A phenylalanine on a helix, with small alanines close by, marks the binding site on this DNA-binding MarR family transcriptional regulator from Burkholderia. Its partner here is a 64-residue minibinder. All structures and binding effects described are computed, and only experiment could confirm them.

Target sequence: MSGAPGKPLHLPAQALTVPSDEHGASLGYLLTQTHARMTQRITHRALAELGVTGVQGKVLFLLAAGHCETAADLARECCVDASAITRVLDRVESRGLLQRVRALEDRRVVRLALTAAGCELAAAMPALFEAVRDEGLDGLVAEEAEALVRMLKRILANGG

Starting binder: SKDFFDEFEEAAKKGDKEALQKLLRKLVKKLKKKENSSSEEEMEILKKQIKYVVKALFKKFFKS

The two are predicted to dock like this:
């Protein structure tokens, strides 16, 4: 049923240059559509369960994890511009999920501090991300899902 | 607290995602309960504990 992994891809050069046009889909198109659908599912669940958009929840999660500390960090990690992140931060602050706090040592430094409500919401995000991932991978056996992740990581490493 | 540190360290060292998720739910439950009757200091401790667990889970989702 499930086959052993094939040998490394050593196709002839001309085979690698042949477009995959018979199915009307390319790798880039499939990646874009897959990402968009997963993003839509994240926002749908986040709105229904937590009352926030997917981006708002992701921002709170990244801050709670300590992976991002500034608006610039968040813009970079979320792949959006600074104005988009500023609007997100305004929205979550107005909802009492975080506070902008000026550093005592340098008033130009603005720190983003989660409130108790913000921490609670951020804590709900890992399970939500996992649920969306599991839904998106439905129909794949464990070996297929693991291989997909490995291949995507390899592709990301190539691009540097 | 020392009870949190022991439980977290065990789960984090094993990379036990389910144990980390259970600990996270426990901390959130405590946070909700104490919102109505707690000192600010107790709330800050719980927020820090939640952040430690979220950080460990982040490594599973974004870095592994």
């Amino acid at each position: 049923m499930s086959g052993a992994p094939g040998k490394p891809l050593h196709l002839p050069a001309q085979a690698l240059t042949v477009p995959s046009d018979e199915h009307g889909a390319s790798l880039g198109y499939l990646l874009t559509q897959t990402h968009a659908r997963m993003t839509q599912r994240i926002t749908h669940r986040a709105l229904a369960e937590l009352g926030v958009t997917g981006v708002q929840g992701k921002v709170l999660f990244l801050l709670a994890a300590g992976h991002c500390e500034t608006a610039a960090d968040l813009a970079r990690e979320c792949c959006v511009d600074a104005s988009a992140i500023t609007r997100v931060l305004d929205r979550v602050e107005s909802r009492g999920l975080l506070q902008r706090v000026r550093a005592l040592e340098d008033r130009r430094v603005v720190r983003l501090a989660l409130t108790a409500a913000g921490c609670e919401l951020a804590a709900a995000m890992p399970a939500l991300f996992e649920a969306v991932r599991d839904e998106g991978l439905d129909g794949l056996v464990a070996e297929e899902a693991e291989a997909l992740v490995r291949m995507l990581k390899r592709i990301l490493a190539n691009g540097g | 607290s020392k009870d949190f540190f022991d439980e977290f360290e065990e789960a984090a060292k094993k990379g036990d995602k389910e144990a980390l998720q259970k600990l996270l739910r426990k901390l959130v439950k405590k946070l909700k309960k104490k919102e109505n009757s707690s000192s600010e200091e107790e709330m800050e401790i719980l927020k820090k504990q939640i952040k430690y667990v979220v950080k460990a889970l982040f490594k599973k989702f974004f870095k592994s």

That phenylalanine is target F61, and V54, F58 and F62 from the binder's third helix gather around it. From the second helix, K17 and K32 form salt bridges with target E130 and E120. The binder also begins with an F61 of its own. Edits always refer to the binder, and each variant is built on and compared with the parent sequence, meaning the best design so far.

Assessed with E18K+R25H, the binder is predicted to underperform the parent sequence by a wide margin. Neither second-helix position holds a steady target contact before or after. Elsewhere, binder K47 loses its hold on target L114 and A116, but the contacts offer no clear explanation for so large an effect.

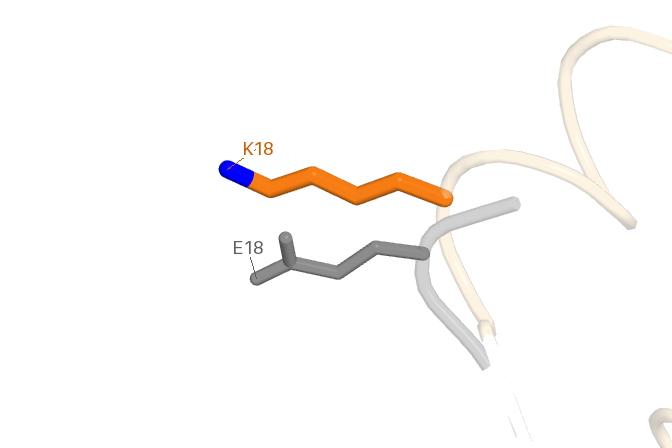
E18K is shown with the old side chain gray and the new one orange; target residues, blue in close-ups, are too distant to appear here. Throughout, dashed lines are the polar contacts of just the one model drawn; the discussion ignores those that don't recur across predictions.

Y52A+F61I, when placed in the parent sequence, favorably shifts predicted binding. Position 52 on the third helix engages the target with neither side chain. At binder position 61, however, the phenylalanine has no lasting contact, whereas isoleucine rests against target P126 and E130. The compact, branched side chain plausibly fits this surface better, although Y52A may also contribute. Both edits are carried forward.

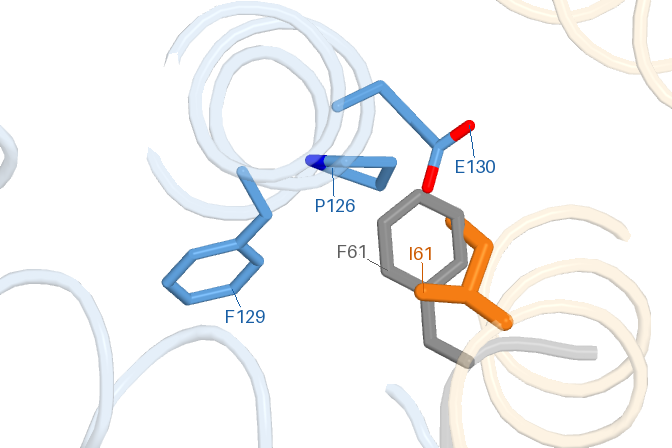
Binder edit F61I is shown beside target P126, F129 and E130.

For predicted binding, K32I+K47R+F58Y is detrimental. I32 still touches target E120 but cannot form a salt bridge. On the third helix, R47 gives up the lysine's hydrogen bond to the target L114 backbone and its contact with C119. Y58 gains hydrogen bonds to target H67 and E77, so the losses may outweigh a useful hydroxyl group.

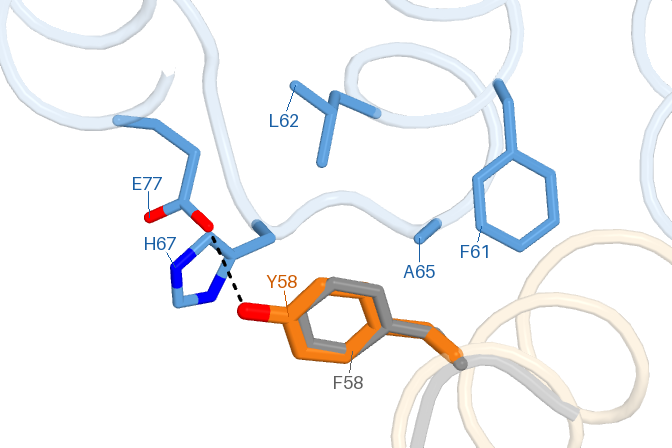
F58Y is shown among target F61, L62, A65, H67 and E77.

Within the binder, K32S+L57I+F58E greatly decreases predicted affinity, and no reliable bound arrangement emerges. In the parent sequence, K32 pairs with target E120, L57 meets target P126, and F58 lies against target F61, A65 and H67. Replacing that ring with a charged carboxylate is a likely cost, though it cannot be separated from the other edits.

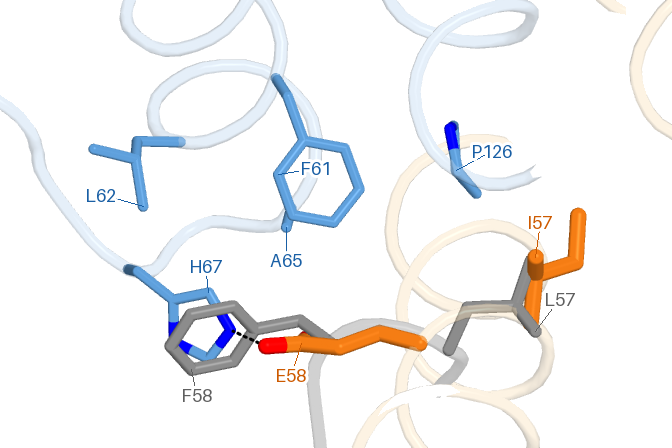
F58E and L57I are shown with target F61, L62, A65, H67 and P126.

The binder with L31K+K32F is a much weaker predicted hit than the parent sequence, and its placement on the target is uncertain. These second-helix edits put a charge where leucine touches target A116 and remove the charge that pairs with target E120. Reversing the nonpolar and charged positions probably mismatches this patch.

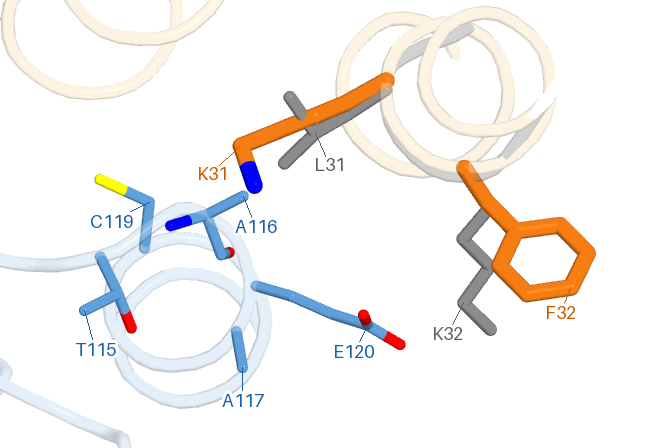
L31K+K32F is overlaid on the parent's pose, beside target T115, A116, A117, C119 and E120.

Modeling suggests that, upon F58Y+K63E, the binder retains about the same affinity. Tyrosine preserves the ring's contacts with target F61, A65 and H67 and adds a hydrogen bond to H67. Position 63, at the end of the third helix, only grazes the target, at H67 before and K153 after. Tyrosine thus appears tolerated, but the parent sequence stays unchanged.

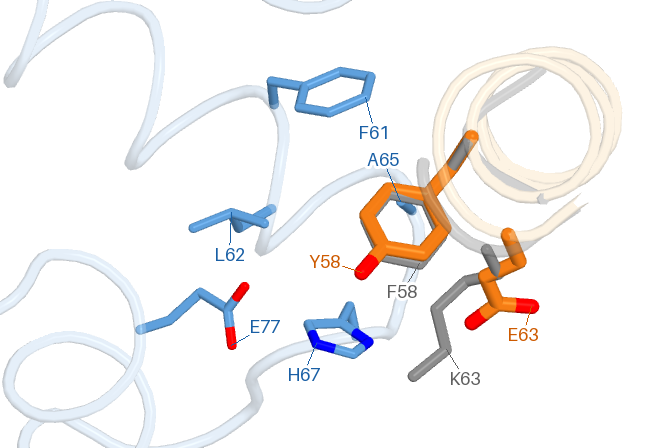
F58Y+K63E is shown with target F61, L62, A65, H67 and E77.

With K47R+V54F+F58R, the binder is predicted to underperform the parent sequence. F54 keeps the valine's contacts and extends to target A122 and A123. R58 lies along the same residues as the ring it replaces and hydrogen-bonds to target H67, while R47 merely brushes target L114. Broader contact evidently need not mean a better fit: crowding at 54, charge at 58 or the edit at 47 could each be responsible.

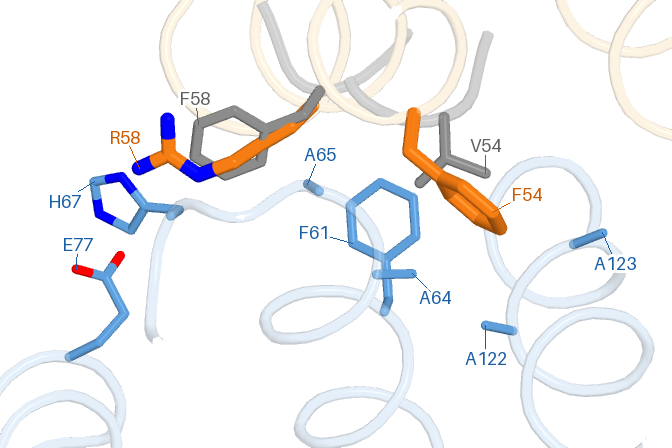
V54F and F58R are shown with target F61, A64, A65, H67, E77, A122 and A123.

Placing K47R+K63E in the parent sequence gives a large unfavorable shift in computed binding. Arginine again loses the lysine's contacts with target L114 and C119, and E63 remains at the fringe near target H67. Suspicion falls on K47R, since K63E appears earlier in a neutral variant, but neither edit is tested alone and the size of the drop is unexplained.

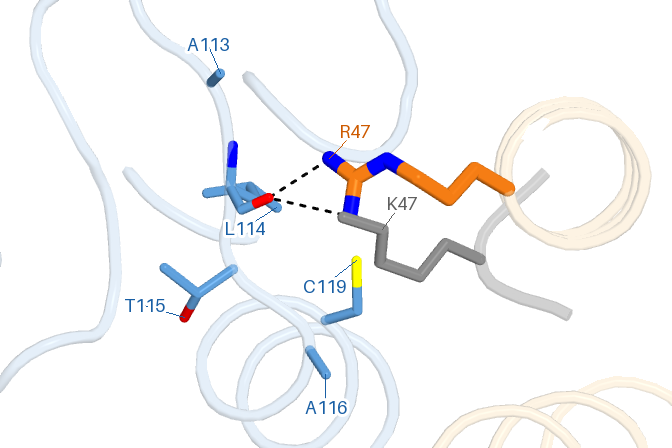
K47R is shown near target A113, L114, T115, A116 and C119.

For modeled binding to the target, V54A is beneficial. Alanine stays against target A64 and A65 while releasing target F61. On the second helix, binder K17, Q21 and V28 gain packing against target E130, P126 and C119, respectively, which suggests that a smaller side chain lets the helices settle more snugly. Binder K47 loses its contacts here too, so they seem dispensable. V54A joins the parent sequence.

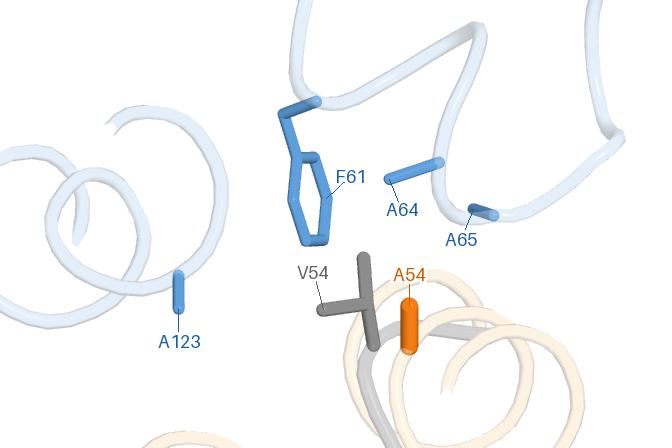
V54A is shown facing target F61, A64, A65 and A123.

The K47Y+K51R edits do not appreciably alter the binder's predicted affinity. Y47 replaces a now disengaged lysine, hydrogen-bonding to the backbone of target A116 and touching C119. One helical turn along, R51 keeps the lysine's contact with target G66 and adds A65. These extra interactions seem to offer little net benefit, and neither edit is kept.

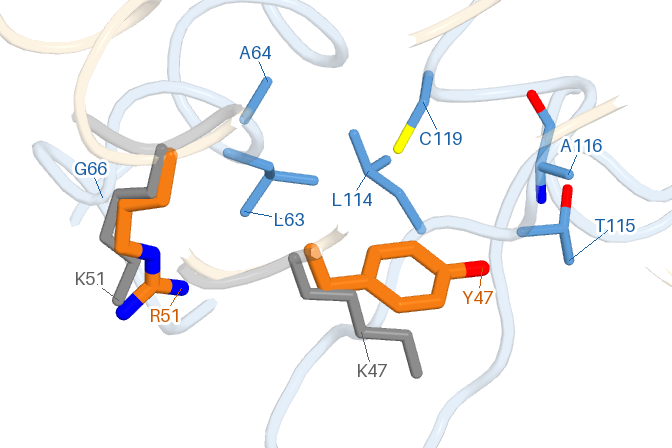
K47Y+K51R is shown with target L63, A64, G66, L114, T115, A116 and C119.

The variant V28Y+F58V is computed to be a far weaker hit than the parent sequence, with no dependable binding geometry. In the parent, V28 on the second helix sits against target C119 and E120, and F58 covers target F61, L62 and H67. Tyrosine may be too bulky for the first site, valine too short for the second, or both.

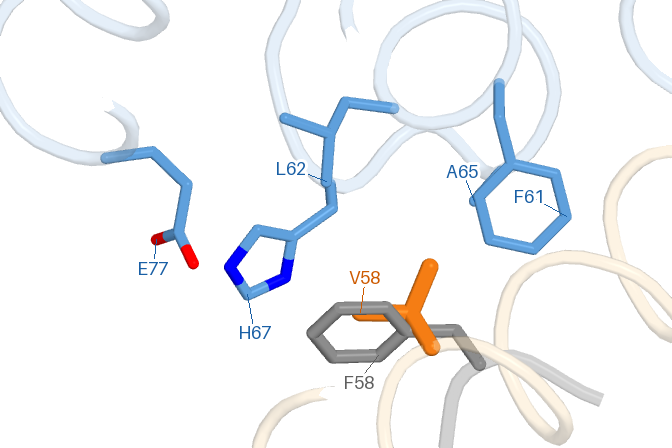
F58V is shown with target F61, L62, A65, H67 and E77.

Modeling suggests that, upon L24R+F62H, the binder loses much of its affinity, and it can no longer be placed with confidence. In the parent sequence, L24 on the second helix meets target A123, while F62 nestles against the rings of target F61 and F129. Both edits bring polar groups to nonpolar surfaces, where shedding water is probably poorly repaid.

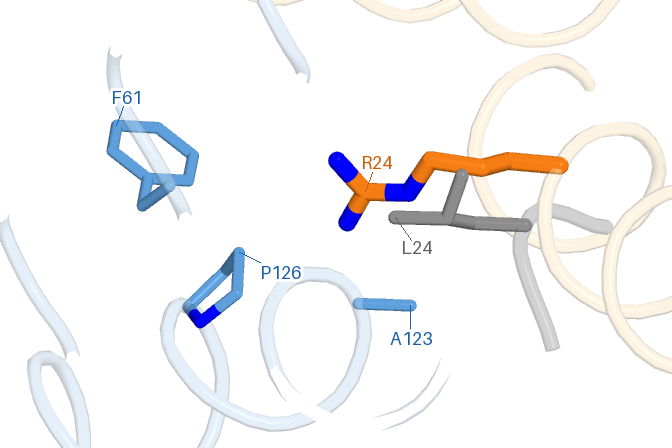
L24R is shown beside target F61, A123 and P126.

Assessed with I61A alone, the binder falls far below the parent sequence in predicted binding. Alanine loses the isoleucine's contacts with target P126 and E130, and binder K17 also stops packing against E130. Since neither alanine nor the original phenylalanine engages this patch steadily, it appears to need both sufficient reach and a suitable shape.

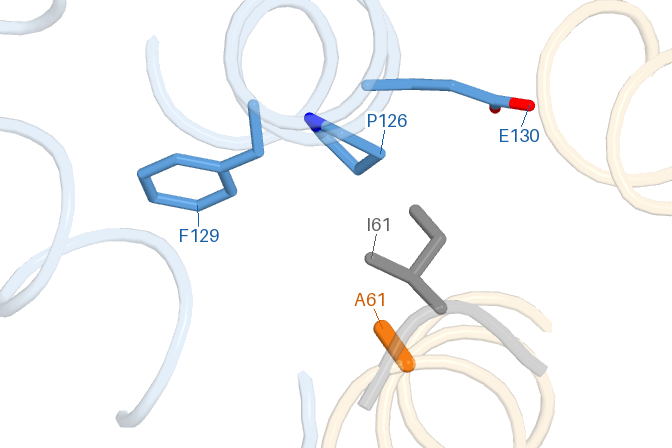
I61A is shown with target P126, F129 and E130.

K17S+K32R+F58Y, introduced into the parent sequence, shifts predicted binding favorably. S17 exchanges the salt bridge to target E130 for a hydrogen bond, and binder Q21 now bonds to E130 as well, perhaps using room left by the lysine. R32 preserves the salt bridge to target E120 and extends its packing to A117. Y58 keeps the ring contacts while hydrogen-bonding to target H67 and E77. No individual edit can take the credit, and all three are carried forward.

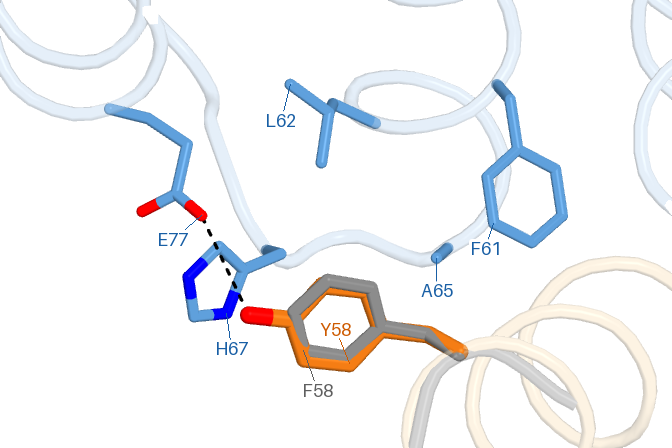
F58Y is shown against target F61, L62, A65, H67 and E77.

For predicted binding, A54E is strongly detrimental. Glutamate still touches target A64 and A65 and now reaches target F61, which binder L57 no longer contacts. The likely problem is a larger, charged side chain in a tight nonpolar space with no partner for its carboxylate.

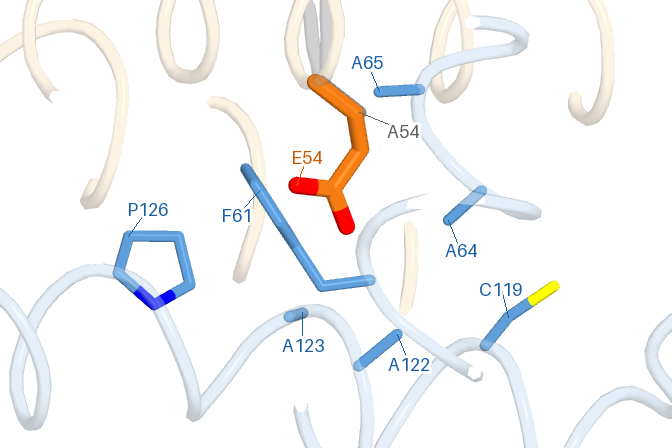
A54E is shown among target F61, A64, A65, C119, A122, A123 and P126.

Within the binder, R32M+I61T+F62L sharply decreases expected affinity. M32 remains against target A116 and E120 but forfeits the salt bridge. T61 retains target F129 while losing P126 and E130, and L62 lacks the phenylalanine's contacts with target F61 and F129. Lost charge pairing and thinner nonpolar packing may both contribute, and the edits are dropped.

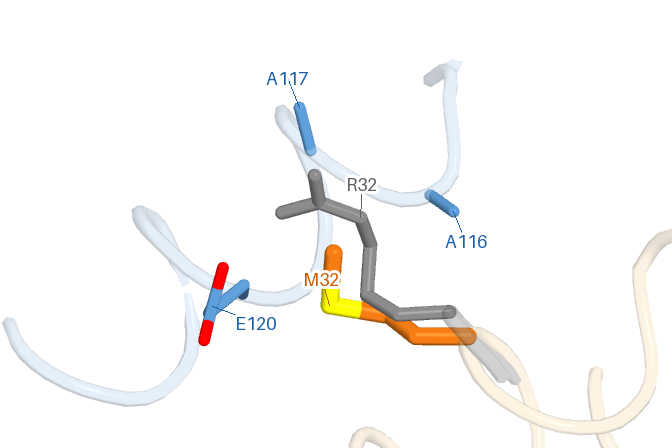
R32M is shown beside target A116, A117 and E120.

The best design overall carries K17S+K32R+Y52A+V54A+F58Y+F61I. It is predicted to bind far better than the starting binder, through a confidently modeled interface.

Final binder: SKDFFDEFEEAAKKGDSEALQKLLRKLVKKLRKKENSSSEEEMEILKKQIKAVAKALYKKIFKS

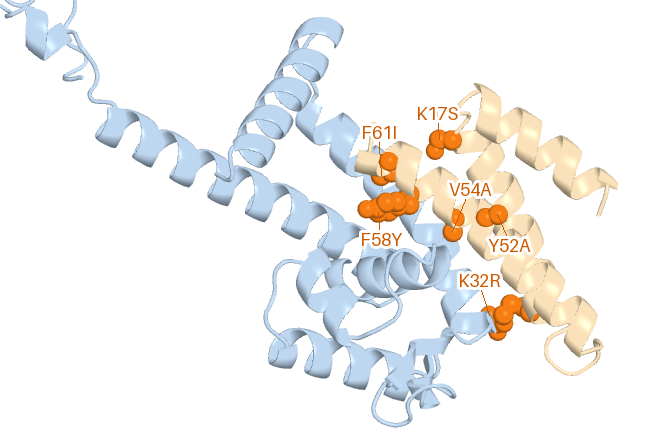
The whole final complex is shown with the target pale blue, the binder pale orange and side chains that differ from the start as orange spheres.

The predictions favor a binder whose third helix matches the contours around target F61. The clearest evidence comes from edits made alone: binder position 54 does best with a small alanine against target A64 and A65, and position 61 with an isoleucine that reaches target P126, F129 and E130. Combined edits suggest keeping an aromatic ring at 58, where tyrosine can also bond to target H67 and E77, and phenylalanine at 62 against target F61 and F129.

On the second helix, the favored pattern, also inferred from combined edits, is aliphatic side chains at 24, 28 and 31, a positive charge at 32 facing target E120, and hydrogen-bond donors at 17 and 21 facing target E130. Added contacts at binder positions 47 and 51 bring no evident gain, and every variant with arginine at 47 fares worse. Above all, the predictions argue against bulk or charge at 54, a shortened side chain at binder position 61, and charged replacements for the binder's nonpolar contact residues.